# Fitting a nanobody to a Vibrio Toprim domain-containing protein

A surface built largely from loops poses a mixed chemical problem. Its leucines and proline offer nonpolar patches, but beside them lie charged side chains and backbone groups that need new partners when water is displaced. A nanobody faces such a site on a Toprim domain-containing protein from Vibrio.

Target sequence: MSTLRLLCFVFRLWSLTGRLVGYQQYRPFAPKHTAPDHRKQARYFTYVSKEHMATSLAAFGVEQLDLKQRVLFLAEGVFDVVPLHRLGVNALAVLGNNPKHLKEWLNTLPFHVVALCDGDEAGQTLARFAHQTVSLPSGKDPGDMSDEWFKSMLSDFGYRF

Starting nanobody: QVQLVESGGGLVQAGGSLRLSCAASGFTDNNYGAWWYRQAPGKEREWVAAIGSKGSGAWYADSVKGRFTISRDNAKNTVYLQMNSLKPEDTAVYYCNVLERRRNQPPRDYWGQGTQVTVSA

A model of the two together, with the target as the first chain:
């Protein structure tokens, strides 16, 4: 058996007030869903402390927010925001958070919120949290796009590289 | 036409207080984020504080946290910076910056002309 089937990445999750509150595990070679008693073996497993609701109060990238920037990009998953973080740009992975609670929190922030959307149902849901959307090429998610694509898109928002 | 007018700067002794105002006109609602920046002679402009739209949420640079308070009065379209326990290193021109959020369009960024704050030892 290959040890790649056991490969697990761990992403720290922060509350919307900036406290470390949980983690998300990613097992690229595991099934997306499992029986309830095997949830920790699934492709994605999320733990959030009892003090916080599971996915409604935690996002990836909260600890990296830079209040000097004017724009905040939203995407669904961790790998969708990595290209932006690599370029030093504000971005959050929403991870299926409750739309009501996330929108209320986003409205307390000073940023112009931009959703990266591919036009499917998940993209339409993400757009509801944002002031503006950027549509991706057909069949692509943000994790599929090159640094050159991101730099071009970001220039429309005043970033320079 | 949007305009920002800062006021409330001046000369003050160390340990004193000042309240800066940034009056915003020409906005149709209060859907904007606001920032205070400052720039001392010979230095780069630095961020001081930020406040979210409708007055919820406020953030501060470490150098001013606990001493400065940003607030806003949406009825008057005015953003404030209350500066307490002032130190000589707070001497700078203070700039108000407002980001007007627009549905499905890039935001508009507005700056005031600045107001001088001088803190004597």
């Amino acid at each position: 058996m290959s040890t790649l089937r056991l490969l697990c990445f761990v992403f720290r999750l922060w509350s919307l007030t900036g406290r470390l509150v949980g983690y998300q595990q990613y097992r690229p070679f595991a099934p997306k869903h499992t029986a309830p008693d095997h949830r920790k073996q699934a492709r994605y497993f999320t733990y959030v402390s009892k003090e916080h609701m599971a996915t409604s109060l935690a996002a990836f990238g909260v600890e990296q927010l830079d209040l000097k920037q004017r724009v905040l990009f939203l995407a669904e998953g961790v790998f969708d925001v990595v290209p932006l973080h690599r370029l030093g740009v504000n971005a959050l992975a929403v991870l299926g958070n409750n739309p009501k609670h996330l929108k209320e929190w986003l409205n307390t922030l000073p940023f112009h919120v931009v959703a990266l959307c591919d036009g499917d149902e998940a993209g339409q849901t993400l757009a509801r949290f944002a002031h503006q959307t950027v549509s991706l090429p057909s069949g692509k998610d943000p994790g599929d796009m090159s640094d050159e694509w991101f730099k071009s898109m970001l220039s429309d928002f005043g970033y320079r590289f | 036409q949007v305009q920002l007018v800062e006021s409330g700067g001046g000369l003050v002794q160390a340990g004193g207080s000042l309240r800066l105002s940034c009056a915003a006109s020409g906005f149709t609602d209060n859907n904007y984020g606001a920032w205070w920046y400052r720039q001392a002679p010979g230095k780069e402009r630095e961020w001081v504080a930020a406040i979210g739209s409708k007055g919820s949420g406020a953030w501060y640079a470490d150098s001013v946290k606990g001493r400065f308070t940003i607030s806003r009065d949406n009825a008057k379209n005015t953003v404030y910076l209350q500066m307490n326990s002032l130190k000589p290193e707070d001497t700078a021109v203070y700039y108000c910056n407002v980001l007007e959020r627009r549905r499905n369009q890039p935001p508009r960024d507005y700056w005031g002309q600045g107001t001088q704050v001088t803190v004597s030892a």

Numbering runs sequentially along each chain, not by an antibody scheme, and all mutations are in the binder. Every structure and outcome here is computed from a model of the interface, not measured.

At the outset, binder W35, W47 and W59 lie against a patch formed by target L67, K68, R70, L109 and P110. The binder's CDR3 loop engages target R70, H112 and H131, along with nearby backbone. This design is the first lead.

## Round 1: A50G

A50G, in CDR2, is predicted to diminish binding. The alanine only grazes target L67 and P110, yet with glycine the binder's placement becomes uncertain. The methyl group may fill a small gap or restrain the backbone.

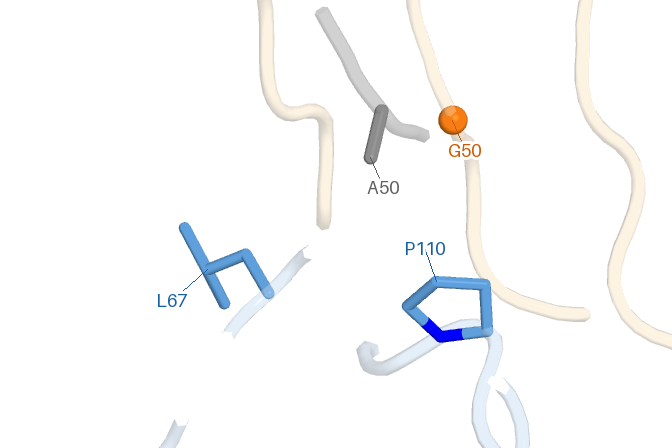
A50G beside target L67 and P110, with the old side chain gray, the new one orange and target residues blue. Dashes in these pictures mark polar contacts in a single prediction; the text counts only contacts that most of the models share.

## Round 2: R102Y

With R102Y in CDR3, predicted binding is weaker. The arginine makes only glancing contact with target H112 and H131, and the tyrosine variant has no reliable pose. Such marginal contacts do not explain the loss.

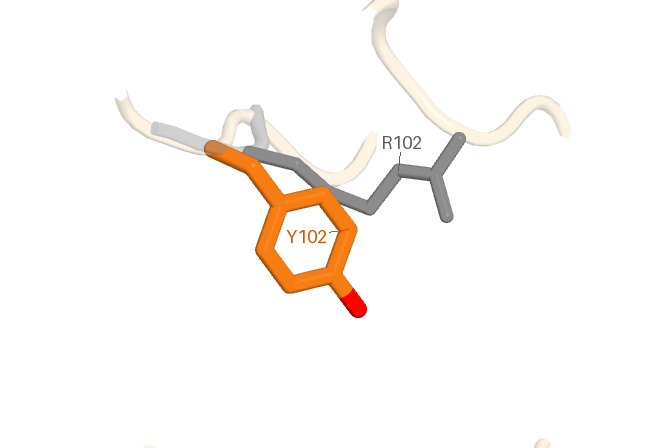
R102Y, with no target residue near enough to draw.

## Round 3: E100Q

E100Q leaves predicted binding about the same. This CDR3 glutamate has no consistent target partner, which may be why its charge matters little. The variant's pose is uncertain, however, and the lead stands.

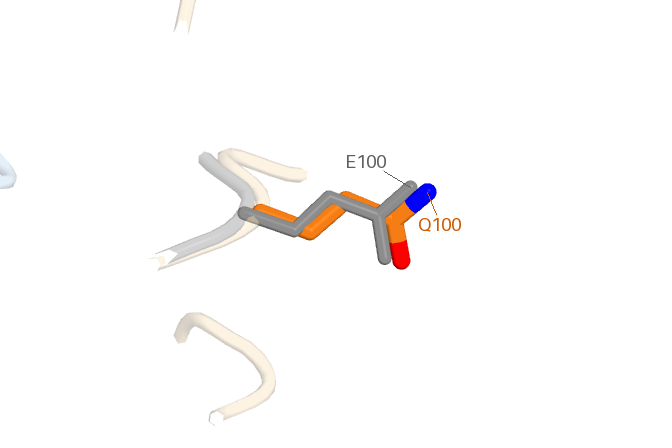
E100Q, with no target residue within drawing range.

## Round 4: Q105K

Q105K, also in CDR3, makes little difference to the modelled interface. Glutamine and lysine both just brush target H112 and Q132, so the added charge apparently finds no partner. The mutation is not kept.

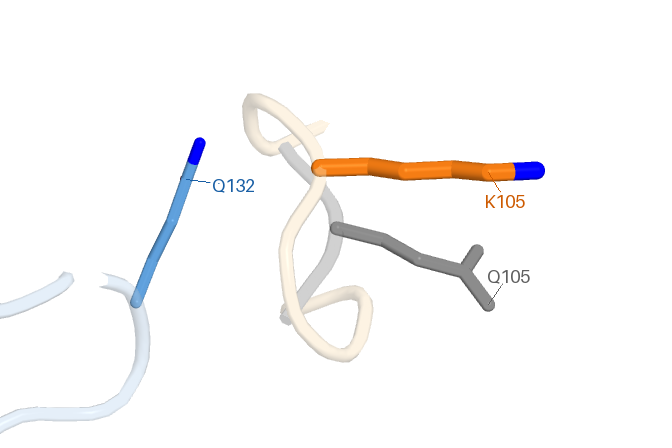
Q105K near target Q132.

## Round 5: P107R

The P107R variant is a poorer predicted binder. The CDR3 proline rests against target H112, whereas the arginine variant cannot be placed with confidence. Proline's ring both supplies a compact contact and restricts the backbone, and either role could be missed.

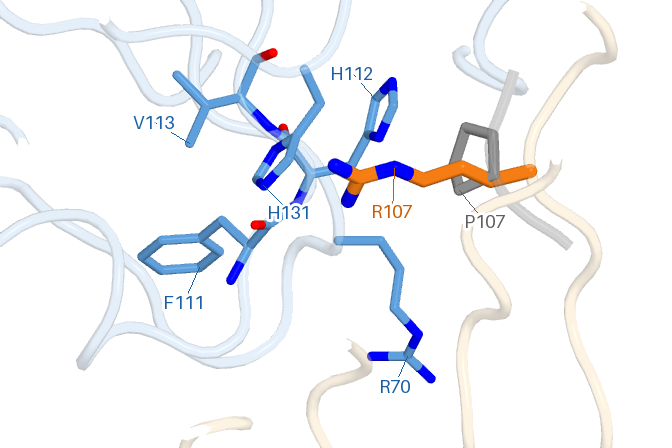
P107R laid onto the earlier design's pose, with target R70, F111, H112, V113 and H131.

## Round 6: L99P

The modelled interface deteriorates with L99P. In CDR3, the leucine lies against target R70 and H112; with proline, no dependable pose emerges. Proline has less reach and no backbone NH, so it may both leave a gap and distort the loop's base.

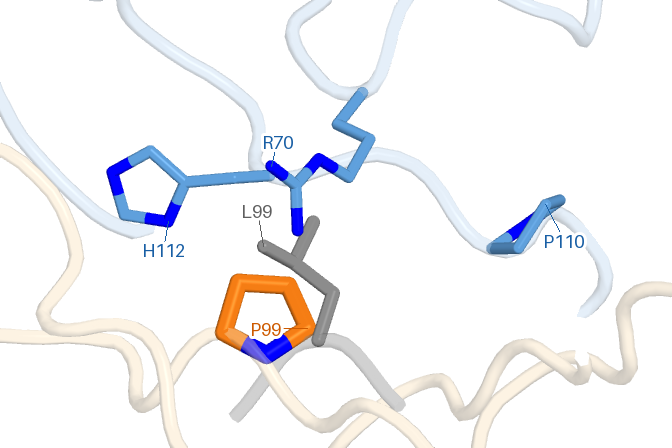
L99P with target R70, P110 and H112.

## Round 7: D109G

D109G weakens predicted binding. The CDR3 aspartate forms a salt bridge with target R70, which glycine cannot do, and the variant's pose is uncertain. The arginine probably needs a countercharge here.

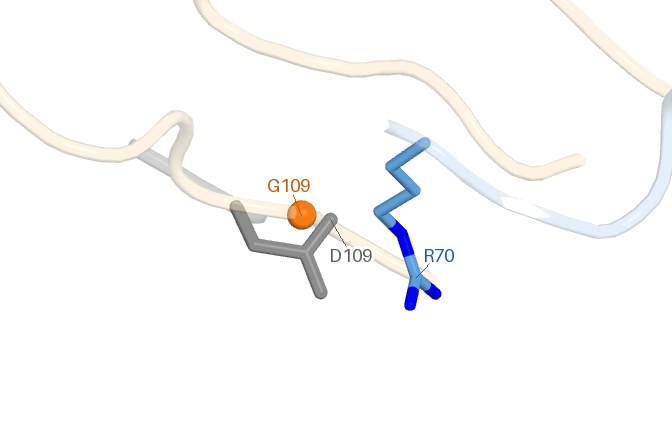
D109G opposite target R70.

## Round 8: G57L

Predicted binding is essentially unchanged by G57L in CDR2. Glycine skims target T108, and leucine only skims target W105, T108 and L109. Elsewhere, binder K54 gains contact with target T108, and binder R101 trades a backbone hydrogen bond at target P110 for one at target N107. With no net gain, the starting design remains the current lead.

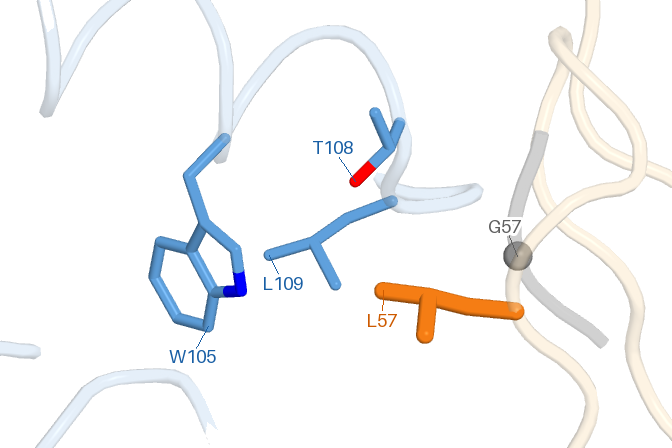
G57L alongside target W105, T108 and L109.

## Round 9: P106L

P106L is predicted to boost binding. Where this CDR3 proline hardly reaches target Q132, leucine settles against target D156 and F157 in a helix. Burying a branched hydrocarbon against the phenylalanine ring plausibly accounts for the gain. This variant becomes the current lead.

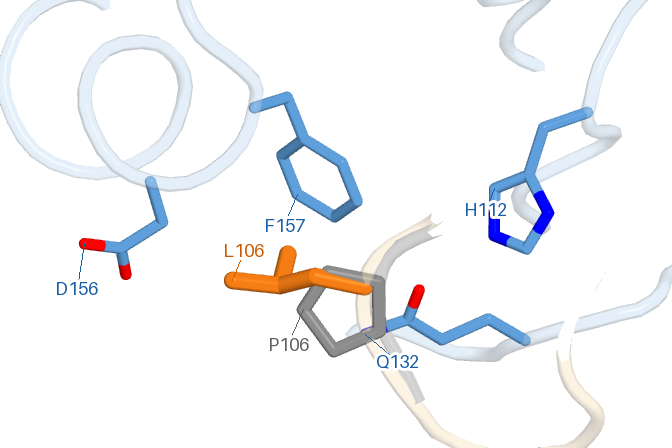
P106L with target H112, Q132, D156 and F157.

## Round 10: P107V

Adding P107V gives weaker predicted binding. The proline's contact with target H112 again gives way to an uncertain pose. Since both long, charged arginine and small, nonpolar valine fare worse, the ring's particular shape or stiffness seems to matter.

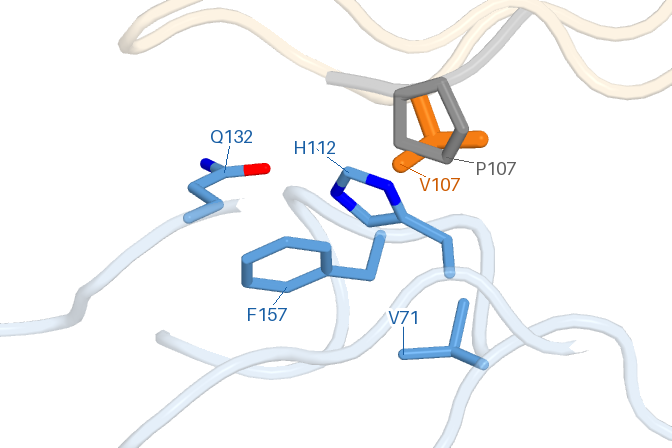
P107V with target V71, H112, Q132 and F157.

## Round 11: W59I

W59I makes a far poorer predicted binder. The CDR2 tryptophan covers target L67, L109 and P110, and the isoleucine variant has no well-defined placement. Isoleucine is hydrophobic too, but probably too small to span three residues as the flat indole does.

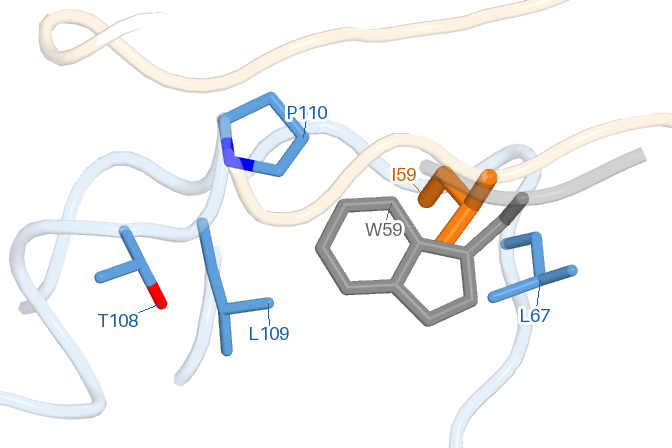
W59I facing target L67, T108, L109 and P110.

## Round 12: S53P

The modelled interface improves with S53P in CDR2. In the current lead, serine only grazes target N107, T108 and L109; proline nestles against target L109 and P110. Binder R101 gains packing with target F111 but loses its hydrogen bond to the target P110 backbone, and binder L106 loses contact with target D156. A rigid, nonpolar ring may suit this hydrophobic patch better than a hydroxyl. The mutation joins P106L in the lead.

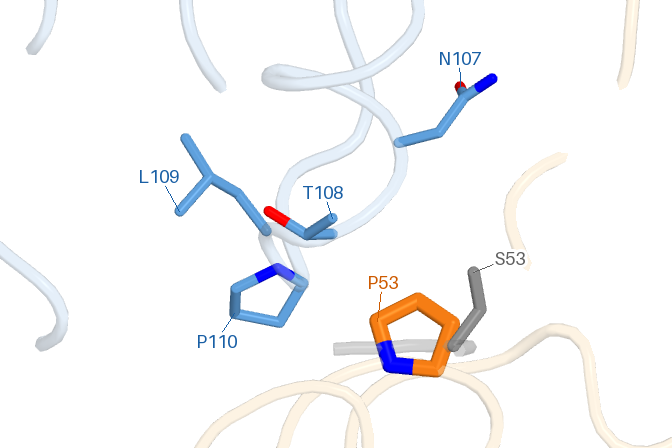
S53P beside target N107, T108, L109 and P110.

## Round 13: D109E

With D109E, predicted binding is stronger. Both acids form the salt bridge to target R70, so the gain may come from glutamate's extra methylene allowing better geometry. Together with round 7, this suggests that charge matters and reach refines it. D109E is carried forward.

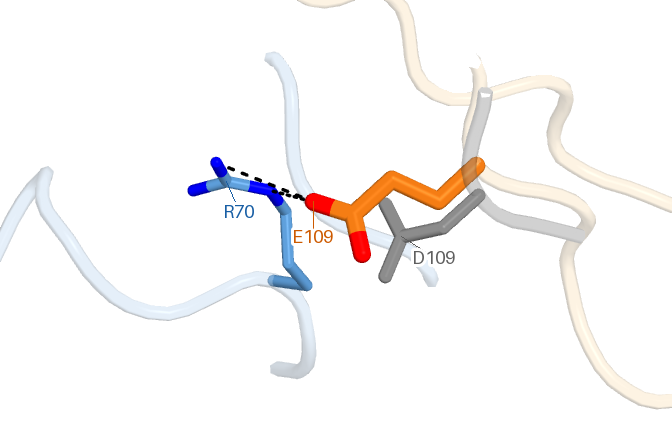
D109E opposite target R70.

## Round 14: G33A

G33A, in CDR1, is predicted to diminish binding. Alanine presses against target P110, which glycine scarcely touches, so an added contact is not necessarily a benefit. The methyl may crowd the interface, or the loop may need glycine's freedom.

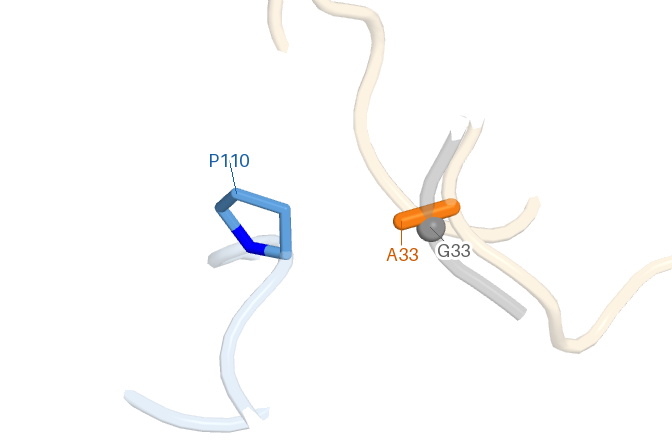
G33A next to target P110.

## Round 15: K54T+Q105K

K54T+Q105K yields a better predicted binder and becomes the current lead. In CDR2, lysine 54 has no steady partner, while threonine lightly touches target N107 and T108. At binder position 105, both glutamine and lysine make a backbone hydrogen bond to target H112. Binder R101 gains a hydrogen bond to target H131, and framework Y37 loses its packing against target R70. Q105K alone was neutral in round 4, but in a different background, so neither mutation can take sole credit.

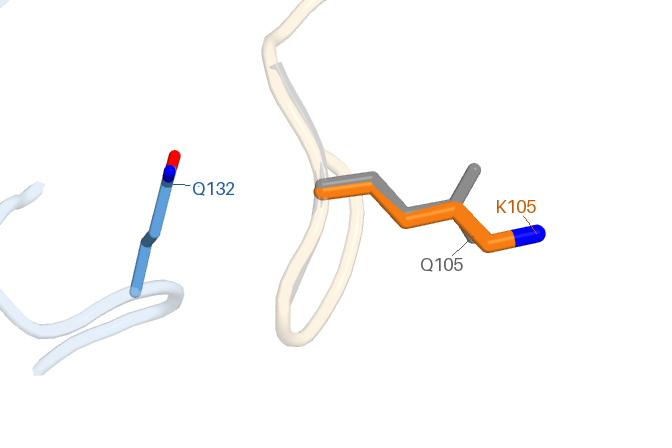
Q105K near target Q132.

## Round 16: W35Y+P107T

The modelled interface deteriorates sharply with W35Y+P107T. In the current lead, W35 of CDR1 hydrogen-bonds to the target L67 backbone and lies against target R70 and P110, while binder P107 rests on target H112. The double mutant has no trustworthy pose. Tyrosine may not reproduce the indole's geometry, and both earlier replacements of the proline were unfavorable, but the two effects cannot be separated.

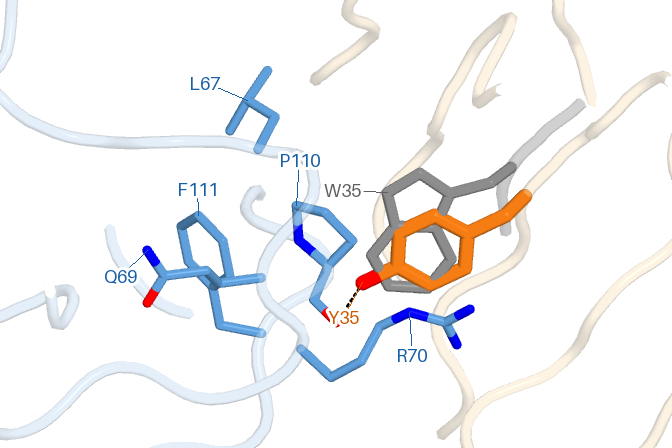
W35Y with target L67, Q69, R70, P110 and F111.

## What this target asks of a binder

The best design is the round 15 lead, S53P+K54T+Q105K+P106L+D109E. Its predicted binding is far stronger than the starting nanobody's, and its interface is modelled with confidence.

Final nanobody: QVQLVESGGGLVQAGGSLRLSCAASGFTDNNYGAWWYRQAPGKEREWVAAIGPTGSGAWYADSVKGRFTISRDNAKNTVYLQMNSLKPEDTAVYYCNVLERRRNKLPREYWGQGTQVTVSA

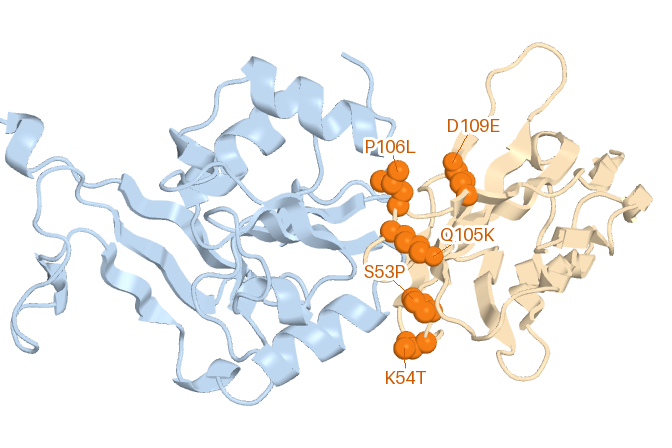
The final complex, with the target pale blue, the binder pale orange and side chains that differ from the start as orange spheres.

The predictions favor broad aromatic cover for the patch around target L67 and P110, supplied by binder W35, W47 and W59, although only W59 is tested alone. Proline is favored at binder position 53, even though its packing is not a steady feature of the final model.

Target R70 is best served by an acid at binder position 109, preferably glutamate, with hydrogen bonds from binder Y37 and N97. Binder L99 and P107 give target H112 nonpolar neighbors, and leucine at binder position 106 reaches target F157. Binder R101, never mutated here, hydrogen-bonds to target H131 and to the backbone of target L109 and F111. Binder N104 and K105 add backbone hydrogen bonds to target H131 and H112, respectively.

On the binder, the predictions disfavor shrinking W59, removing the acid at 109, replacing P107 or putting proline at 99. They also favor keeping G33, A50 and R102, a reminder that a residue with little direct contact is not always free to change.